Scientist: An aspartate sits beside a patch of isoleucine and leucine side chains on our target, an AcrR-family DNA-binding transcriptional regulator from Bacillota. The binder is a helical miniprotein of 83 residues.

The target sequence is: MAKSFTETEKENIREKLIAECEKSWAKFGYKRTNLDSLCAKVGISKGAFYLFYNSKEELFCDVVDVIQDRLILIIQETMAGTPTKYDFAKALKLIYWEYDKGNLIFDFDNPDFIAFINKVPKEWLSKHQLNSLSGIHEIIKQSKLTLKVEEKKAMAVFDTLLSINMRKEHLIYDHFEVFNFMLDNMIEEIFE

The starting binder is: NMPKKLNKLSEKADPIVRREIRKLRQLQFWEGGGNPDFLKELKEIAEKYGDPSKPEKIREQVKELKELKEEWEKIVEEEKKKQ

Predicted structure:
Amino acid sequence: MAKSFTETEKENIREKLIAECEKSWAKFGYKRTNLDSLCAKVGISKGAFYLFYNSKEELFCDVVDVIQDRLILIIQETMAGTPTKYDFAKALKLIYWEYDKGNLIFDFDNPDFIAFINKVPKEWLSKHQLNSLSGIHEIIKQSKLTLKVEEKKAMAVFDTLLSINMRKEHLIYDHFEVFNFMLDNMIEEIFE
Amino acid sequence: NMPKKLNKLSEKADPIVRREIRKLRQLQFWEGGGNPDFLKELKEIAEKYGDPSKPEKIREQVKELKELKEEWEKIVEEEKKKQ
């Protein structure tokens, strides 16, 4: 560690660390993402890493925050004003693209994701909604759309649709097309 | 509305301010913009980064956040008066 960073320089480095960590997590998972590799890609020493974070897990928490922020931005852009059920579908299609890009990050039942959860500070966990159901519930609630079916049924359907991404390698057809086709039909049955 | 104005500011913001706007966006989404925690966090950002020792660019962006807070507070008060 040879130089002092301005606060803006620190934040630029933090943004680079977050970006490289997200890429590695999506591709290799939590356990196979290591600090030496991330620091090398950003151009800092491992010692300098500790100027930014106290642990690998703190960096991963920031990755989650950045991802959740992108999802919130999608929802805000598509669901502005008085949204229709078709705006709701557009939001979920864009969220599905984020699931595809995030890959292993969104594989919530994978032991690799669970290993991350087990090492994250509990106070951080208590303040974060790390499951699809909470997000789906909030989108339905904020939409003020009228449901034709029980809310839990609607939530289960949309959660199941998003989970298509976890088995995309087993589908015999373009998984974006399958997701879009099912979603476009399901919104007619779920919303008035 | 407040989310759209926050997003506009975020696009051009210094990295420090952008990180703080991300926290505000989370609070607004889950808790609502009229929630005391959201307004408290906005005030704390202004106190932390509006201080004269901070670069002028950051102080100007914090001033924009304060103006958004004041605008939002007026909207909330106006909605309450419609009762």

Colleague: Every structure and change in binding here is predicted, not measured. Each step is compared with the working design, the best binder so far.

Scientist: What is your best estimate: does Pro15Ala strengthen, weaken or preserve binding?

Colleague: It weakens it greatly, by this estimate, so the proline stays. Pro15 sits at the start of the binder's second helix, against target Thr8 and Glu11. With alanine, the binder has no reliable placement. The rigid ring may both fit that surface and shape the beginning of the helix.

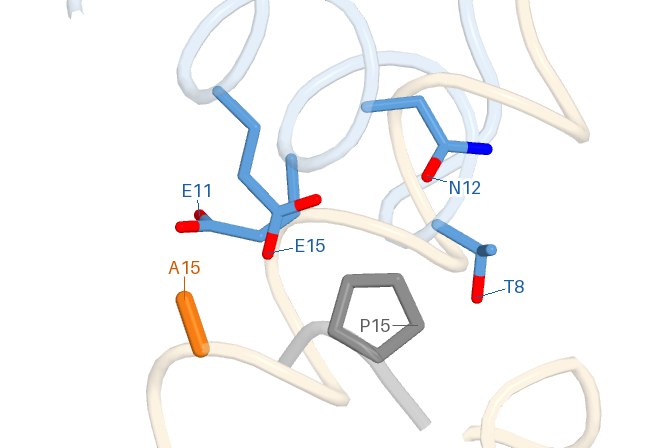
Pro15Ala overlaid on the earlier pose, with the old side chain gray, the new one orange, and target Thr8, Glu11, Asn12 and Glu15 blue. In every panel, a dashed line is a polar contact in that particular model; some don't hold up in repeat predictions, and the text doesn't count them.

Scientist: Can you tell me whether Arg22Asn damages the interface?

Colleague: Yes, predicted binding suffers, and the swap is dropped. Arg22, on the second helix, lies against target Val66 and Asp69. The variant's position is uncertain, but asparagine is probably too short to cover that surface, and it brings no positive charge to an acidic neighborhood.

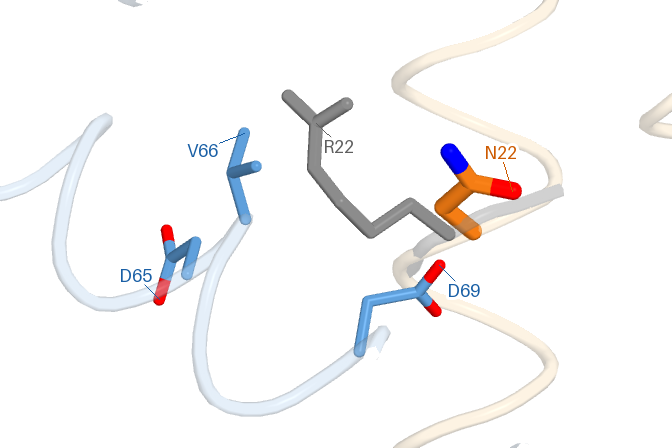
Arg22Asn with target Asp65, Val66 and Asp69.

Scientist: Does Trp30Gln improve binding?

Colleague: No, it is predicted to make binding worse, so Trp30 remains. At the far end of the second helix, the tryptophan rests on target Gln129, Ser134 and Glu138. No convincing complex emerges with glutamine, which suggests that the broad ring matters even against polar neighbors.

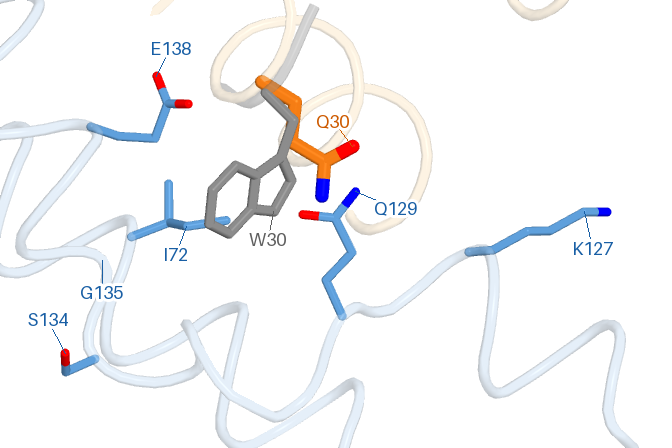
Trp30Gln with target Ile72, Lys127, Gln129, Ser134, Gly135 and Glu138.

Scientist: If Phe29Val were the only difference from the working design, would binding remain the same?

Colleague: No, it is expected to decrease, and we keep Phe29. This second-helix residue nestles against target Ile72, Ile75, Glu138 and Gln142, with a backbone hydrogen bond to Gln142. The valine variant cannot be placed with confidence. Valine is hydrophobic too, but presumably too small to span the patch.

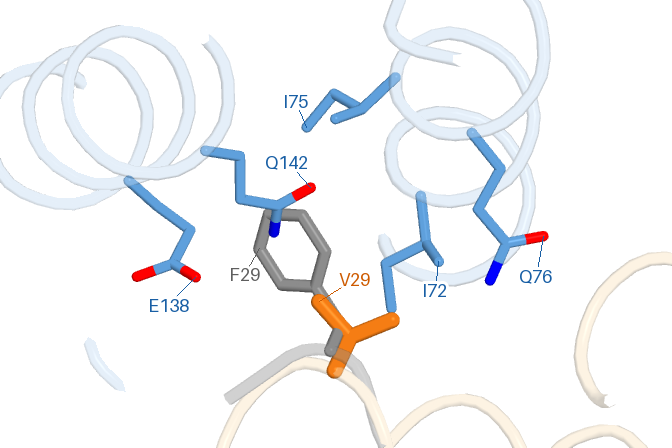
Phe29Val with target Ile72, Ile75, Gln76, Glu138 and Gln142.

Scientist: Consider Gln26Pro. Does it raise, lower or preserve binding?

Colleague: It lowers predicted binding sharply and is discarded. Binder Gln26 leans on target Ile72, while proline leaves the bound arrangement unresolved. Proline lacks the backbone hydrogen needed within a helix, so it may distort the second helix, which carries most of the contacts.

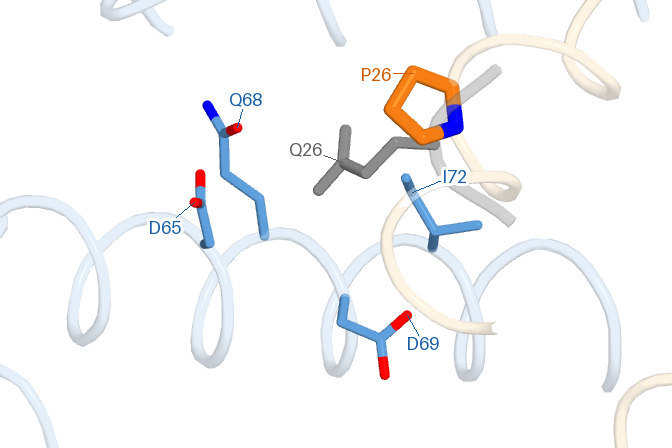
Gln26Pro overlaid on the earlier pose, with target Asp65, Gln68, Asp69 and Ile72.

Scientist: If Arg19Trp/Phe29His/Ile58Gln went into the binder, would the complex be more or less stable?

Colleague: Far less stable, as modelled, so none is kept. Arg19, on the second helix, forms salt bridges with target Glu11 and Asp62. Binder Phe29 covers the hydrophobic patch, and Ile58, on the fourth helix, only grazes target Thr8. The variant has no dependable bound structure. Lost charge pairing and a more polar ring could both hurt, but the blame cannot be divided among the swaps.

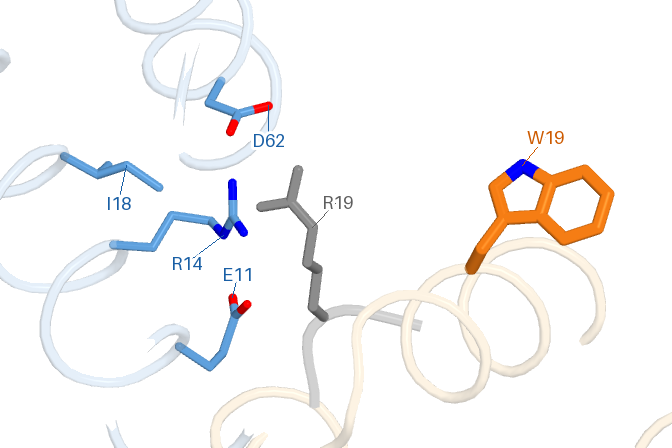
Arg19Trp overlaid on the earlier pose, with target Glu11, Arg14, Ile18 and Asp62.

Scientist: By your estimate, does Arg19Glu strengthen, weaken or preserve binding?

Colleague: It weakens it, by this prediction, so Arg19 stays. The arginine lies near the like charge of target Arg14, which might seem to favor glutamate, yet the variant finds no clear seat. Pairing with target Glu11 and Asp62 probably outweighs that repulsion, and neither glutamate nor tryptophan can supply those salt bridges.

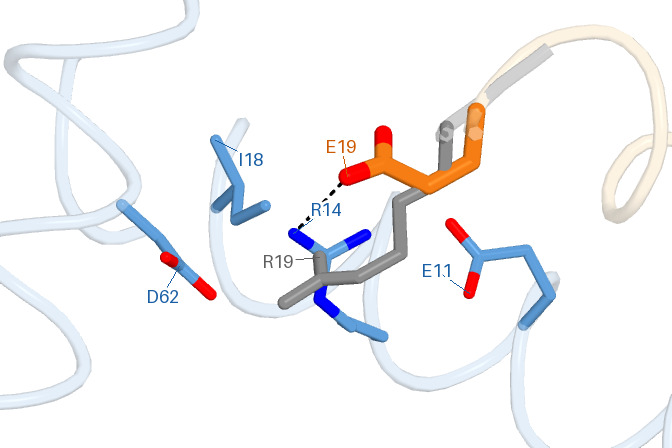
Arg19Glu with target Glu11, Arg14, Ile18 and Asp62.

Scientist: Would you say Ile16Val damages the interface?

Colleague: No, it is predicted to benefit binding, and it enters the working design. Early in the second helix, Ile16 touches target Glu7 and Glu11. Valine keeps only the Glu7 contact, while binder Asp14 now settles against target Thr8, its hydrogen-bond partner. The smaller side chain may let this end fit more snugly.

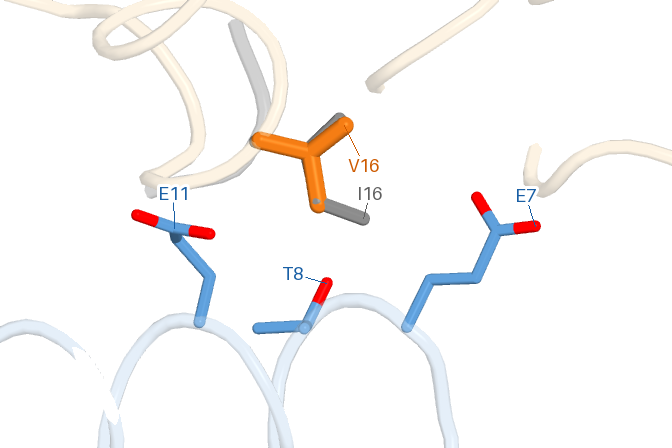
Ile16Val with target Glu7, Thr8 and Glu11.

Scientist: Does Lys54Gln improve binding?

Colleague: No, the prediction is roughly neutral, so Lys54 stays. This binder loop residue makes a salt bridge with target Glu7, whereas glutamine has no lasting contact. The bridge apparently adds little, as is common for charge pairs exposed to water.

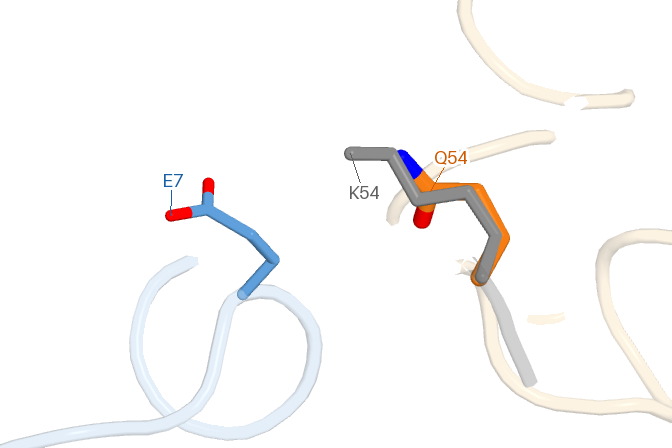
Lys54Gln with target Glu7.

Scientist: If Met2Pro/Gly33Ile/Phe38Leu were the only changes to the working design, would binding remain the same?

Colleague: No, computed binding increases, and all three are carried forward. They lie in the binder's first helix, a loop and the third helix, respectively. None touches the target steadily before or after, so the contacts do not explain the gain, and no single swap can take the credit.

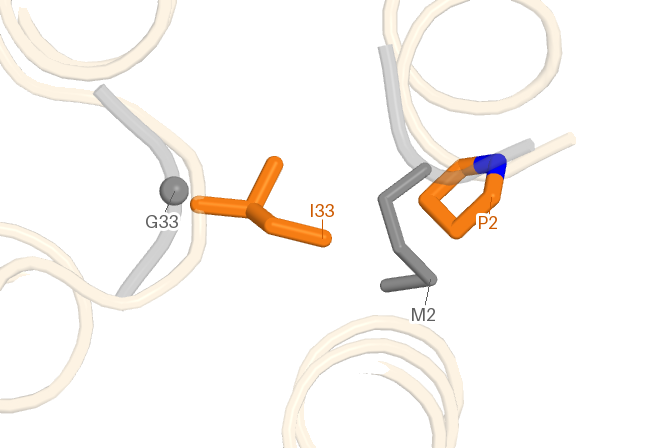
Met2Pro and Gly33Ile, with no target residue close enough to draw.

Scientist: Consider Lys69Phe. Does it raise, lower or preserve binding?

Colleague: It raises predicted binding and joins the working design. Neither side chain at this position on the binder's fourth helix has a persistent target contact. Elsewhere, binder Asn7 loses its hydrogen bond to target Gln76. Nothing in those contacts accounts for the improvement.

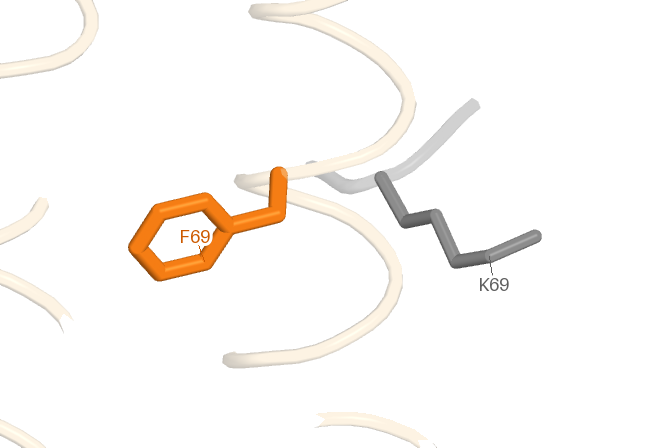
Lys69Phe, with no target residue close enough to draw.

Scientist: If Lys54Gln went into the binder as it now stands, would the complex be more or less stable?

Colleague: About equally stable, as modelled, and the swap is again left out. By now the loop lysine itself has no steady partner on the target, and glutamine gains none, so there seems little to lose.

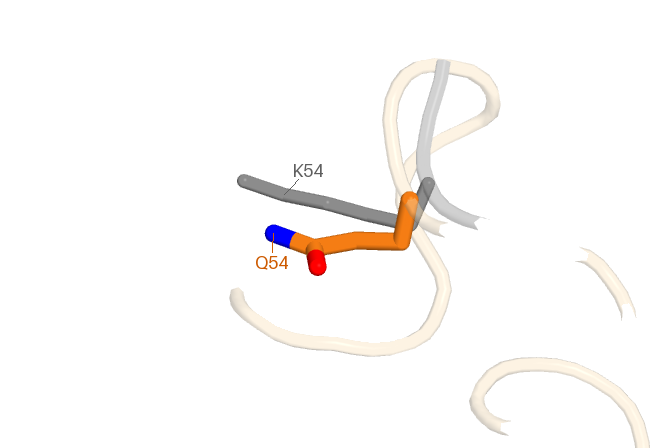
Lys54Gln, with no target residue close enough to draw.

Scientist: Could you estimate whether Arg25Val strengthens, weakens or preserves binding?

Colleague: It weakens predicted binding, so Arg25 remains. From the second helix, the arginine lies across target Asp69, Ile72 and Leu73, forming a salt bridge with Asp69. Valine touches the same residues but loses the bridge, and binder Phe29 comes away from target Ile75. New contacts do appear: binder Pro3 meets target Gln76, binder Lys4 meets target Glu77, and binder Gln26 hydrogen-bonds to target Asp69. They apparently fail to make up for the losses.

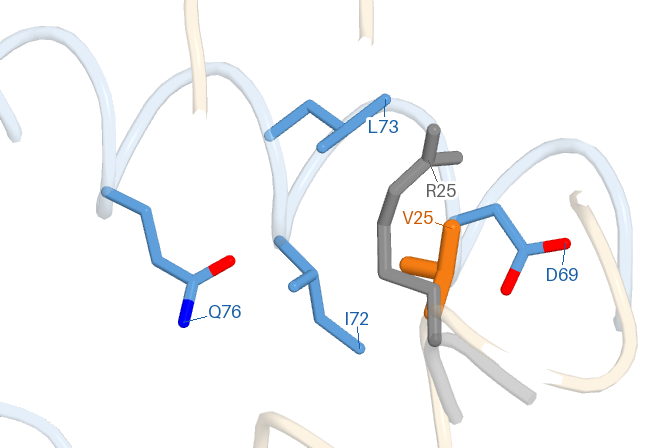
Arg25Val with target Asp69, Ile72, Leu73 and Gln76.

Scientist: Can you tell me whether Gln26Asn damages the interface?

Colleague: No, binding is expected to hold, though with no clear gain Gln26 stays. In the working design it hydrogen-bonds to target Gln68, while the shorter asparagine merely brushes target Gln68 and Ile72. That bond seems dispensable, which supports the idea that proline's harm here comes through the backbone.

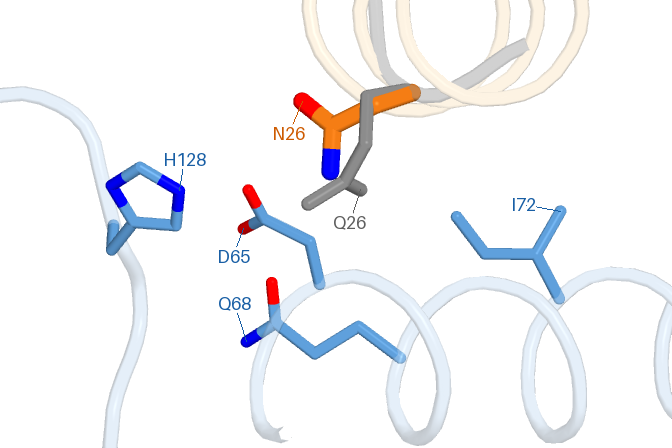
Gln26Asn with target Asp65, Gln68, Ile72 and His128.

Scientist: Does Arg25Glu improve binding?

Colleague: No, it makes predicted binding far worse and is rejected. The arginine's salt bridge with target Asp69 is no longer possible, and no trustworthy complex appears. Valine only removes the positive charge, whereas glutamate would set one acid against another, a plausible reason for the larger loss.

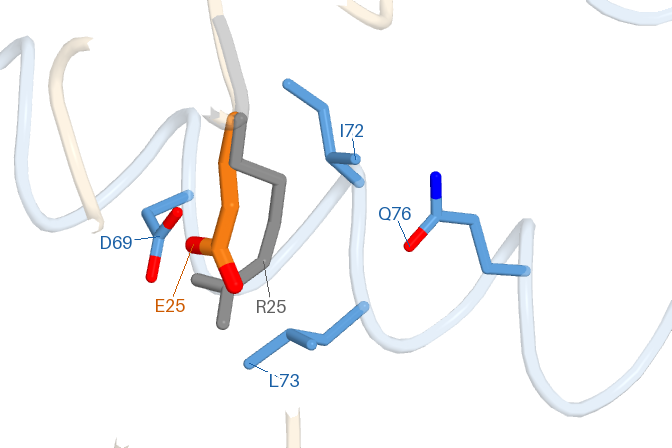
Arg25Glu overlaid on the earlier pose, with target Asp69, Ile72, Leu73 and Gln76.

Scientist: Which design comes out best overall?

Colleague: The one carrying Met2Pro/Ile16Val/Gly33Ile/Phe38Leu/Lys69Phe. It is predicted to bind far better than the start, and its interface is modelled with confidence.

Its sequence is: NPPKKLNKLSEKADPVVRREIRKLRQLQFWEGIGNPDLLKELKEIAEKYGDPSKPEKIREQVKELKELFEEWEKIVEEEKKKQ

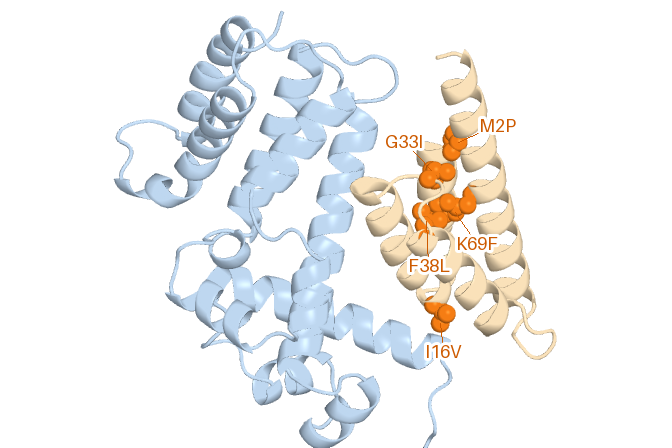
The whole final complex, with the target pale blue, the binder pale orange and the side chains that differ from the start as orange spheres.

Scientist: So what does this target want from a binder?

Colleague: The predictions favor a helix that presents long, positive side chains to the target's acids. Binder Arg19 pairs with target Glu11 and Asp62, binder Arg25 pairs with target Asp69, and binder Arg22 covers target Val66 and Asp69. Binder Arg18 also pairs with target Glu15, though no swap tests it.

At one end of that helix, they favor proline at binder position 15 and the compact valine at 16. At the other, they favor large aromatic rings: Phe29 against target Ile72 and Ile75, and Trp30 against target Gln129, Ser134 and Glu138. Binder position 26 tolerates asparagine and 54 tolerates glutamine. Positions away from the interface can also help, for reasons the contacts do not reveal.

The things to avoid, on these predictions, are acids at binder positions 19 and 25, short neutral side chains at 22 and 25, alanine at 15, smaller replacements for the two aromatic residues, and proline within the body of the binding helix.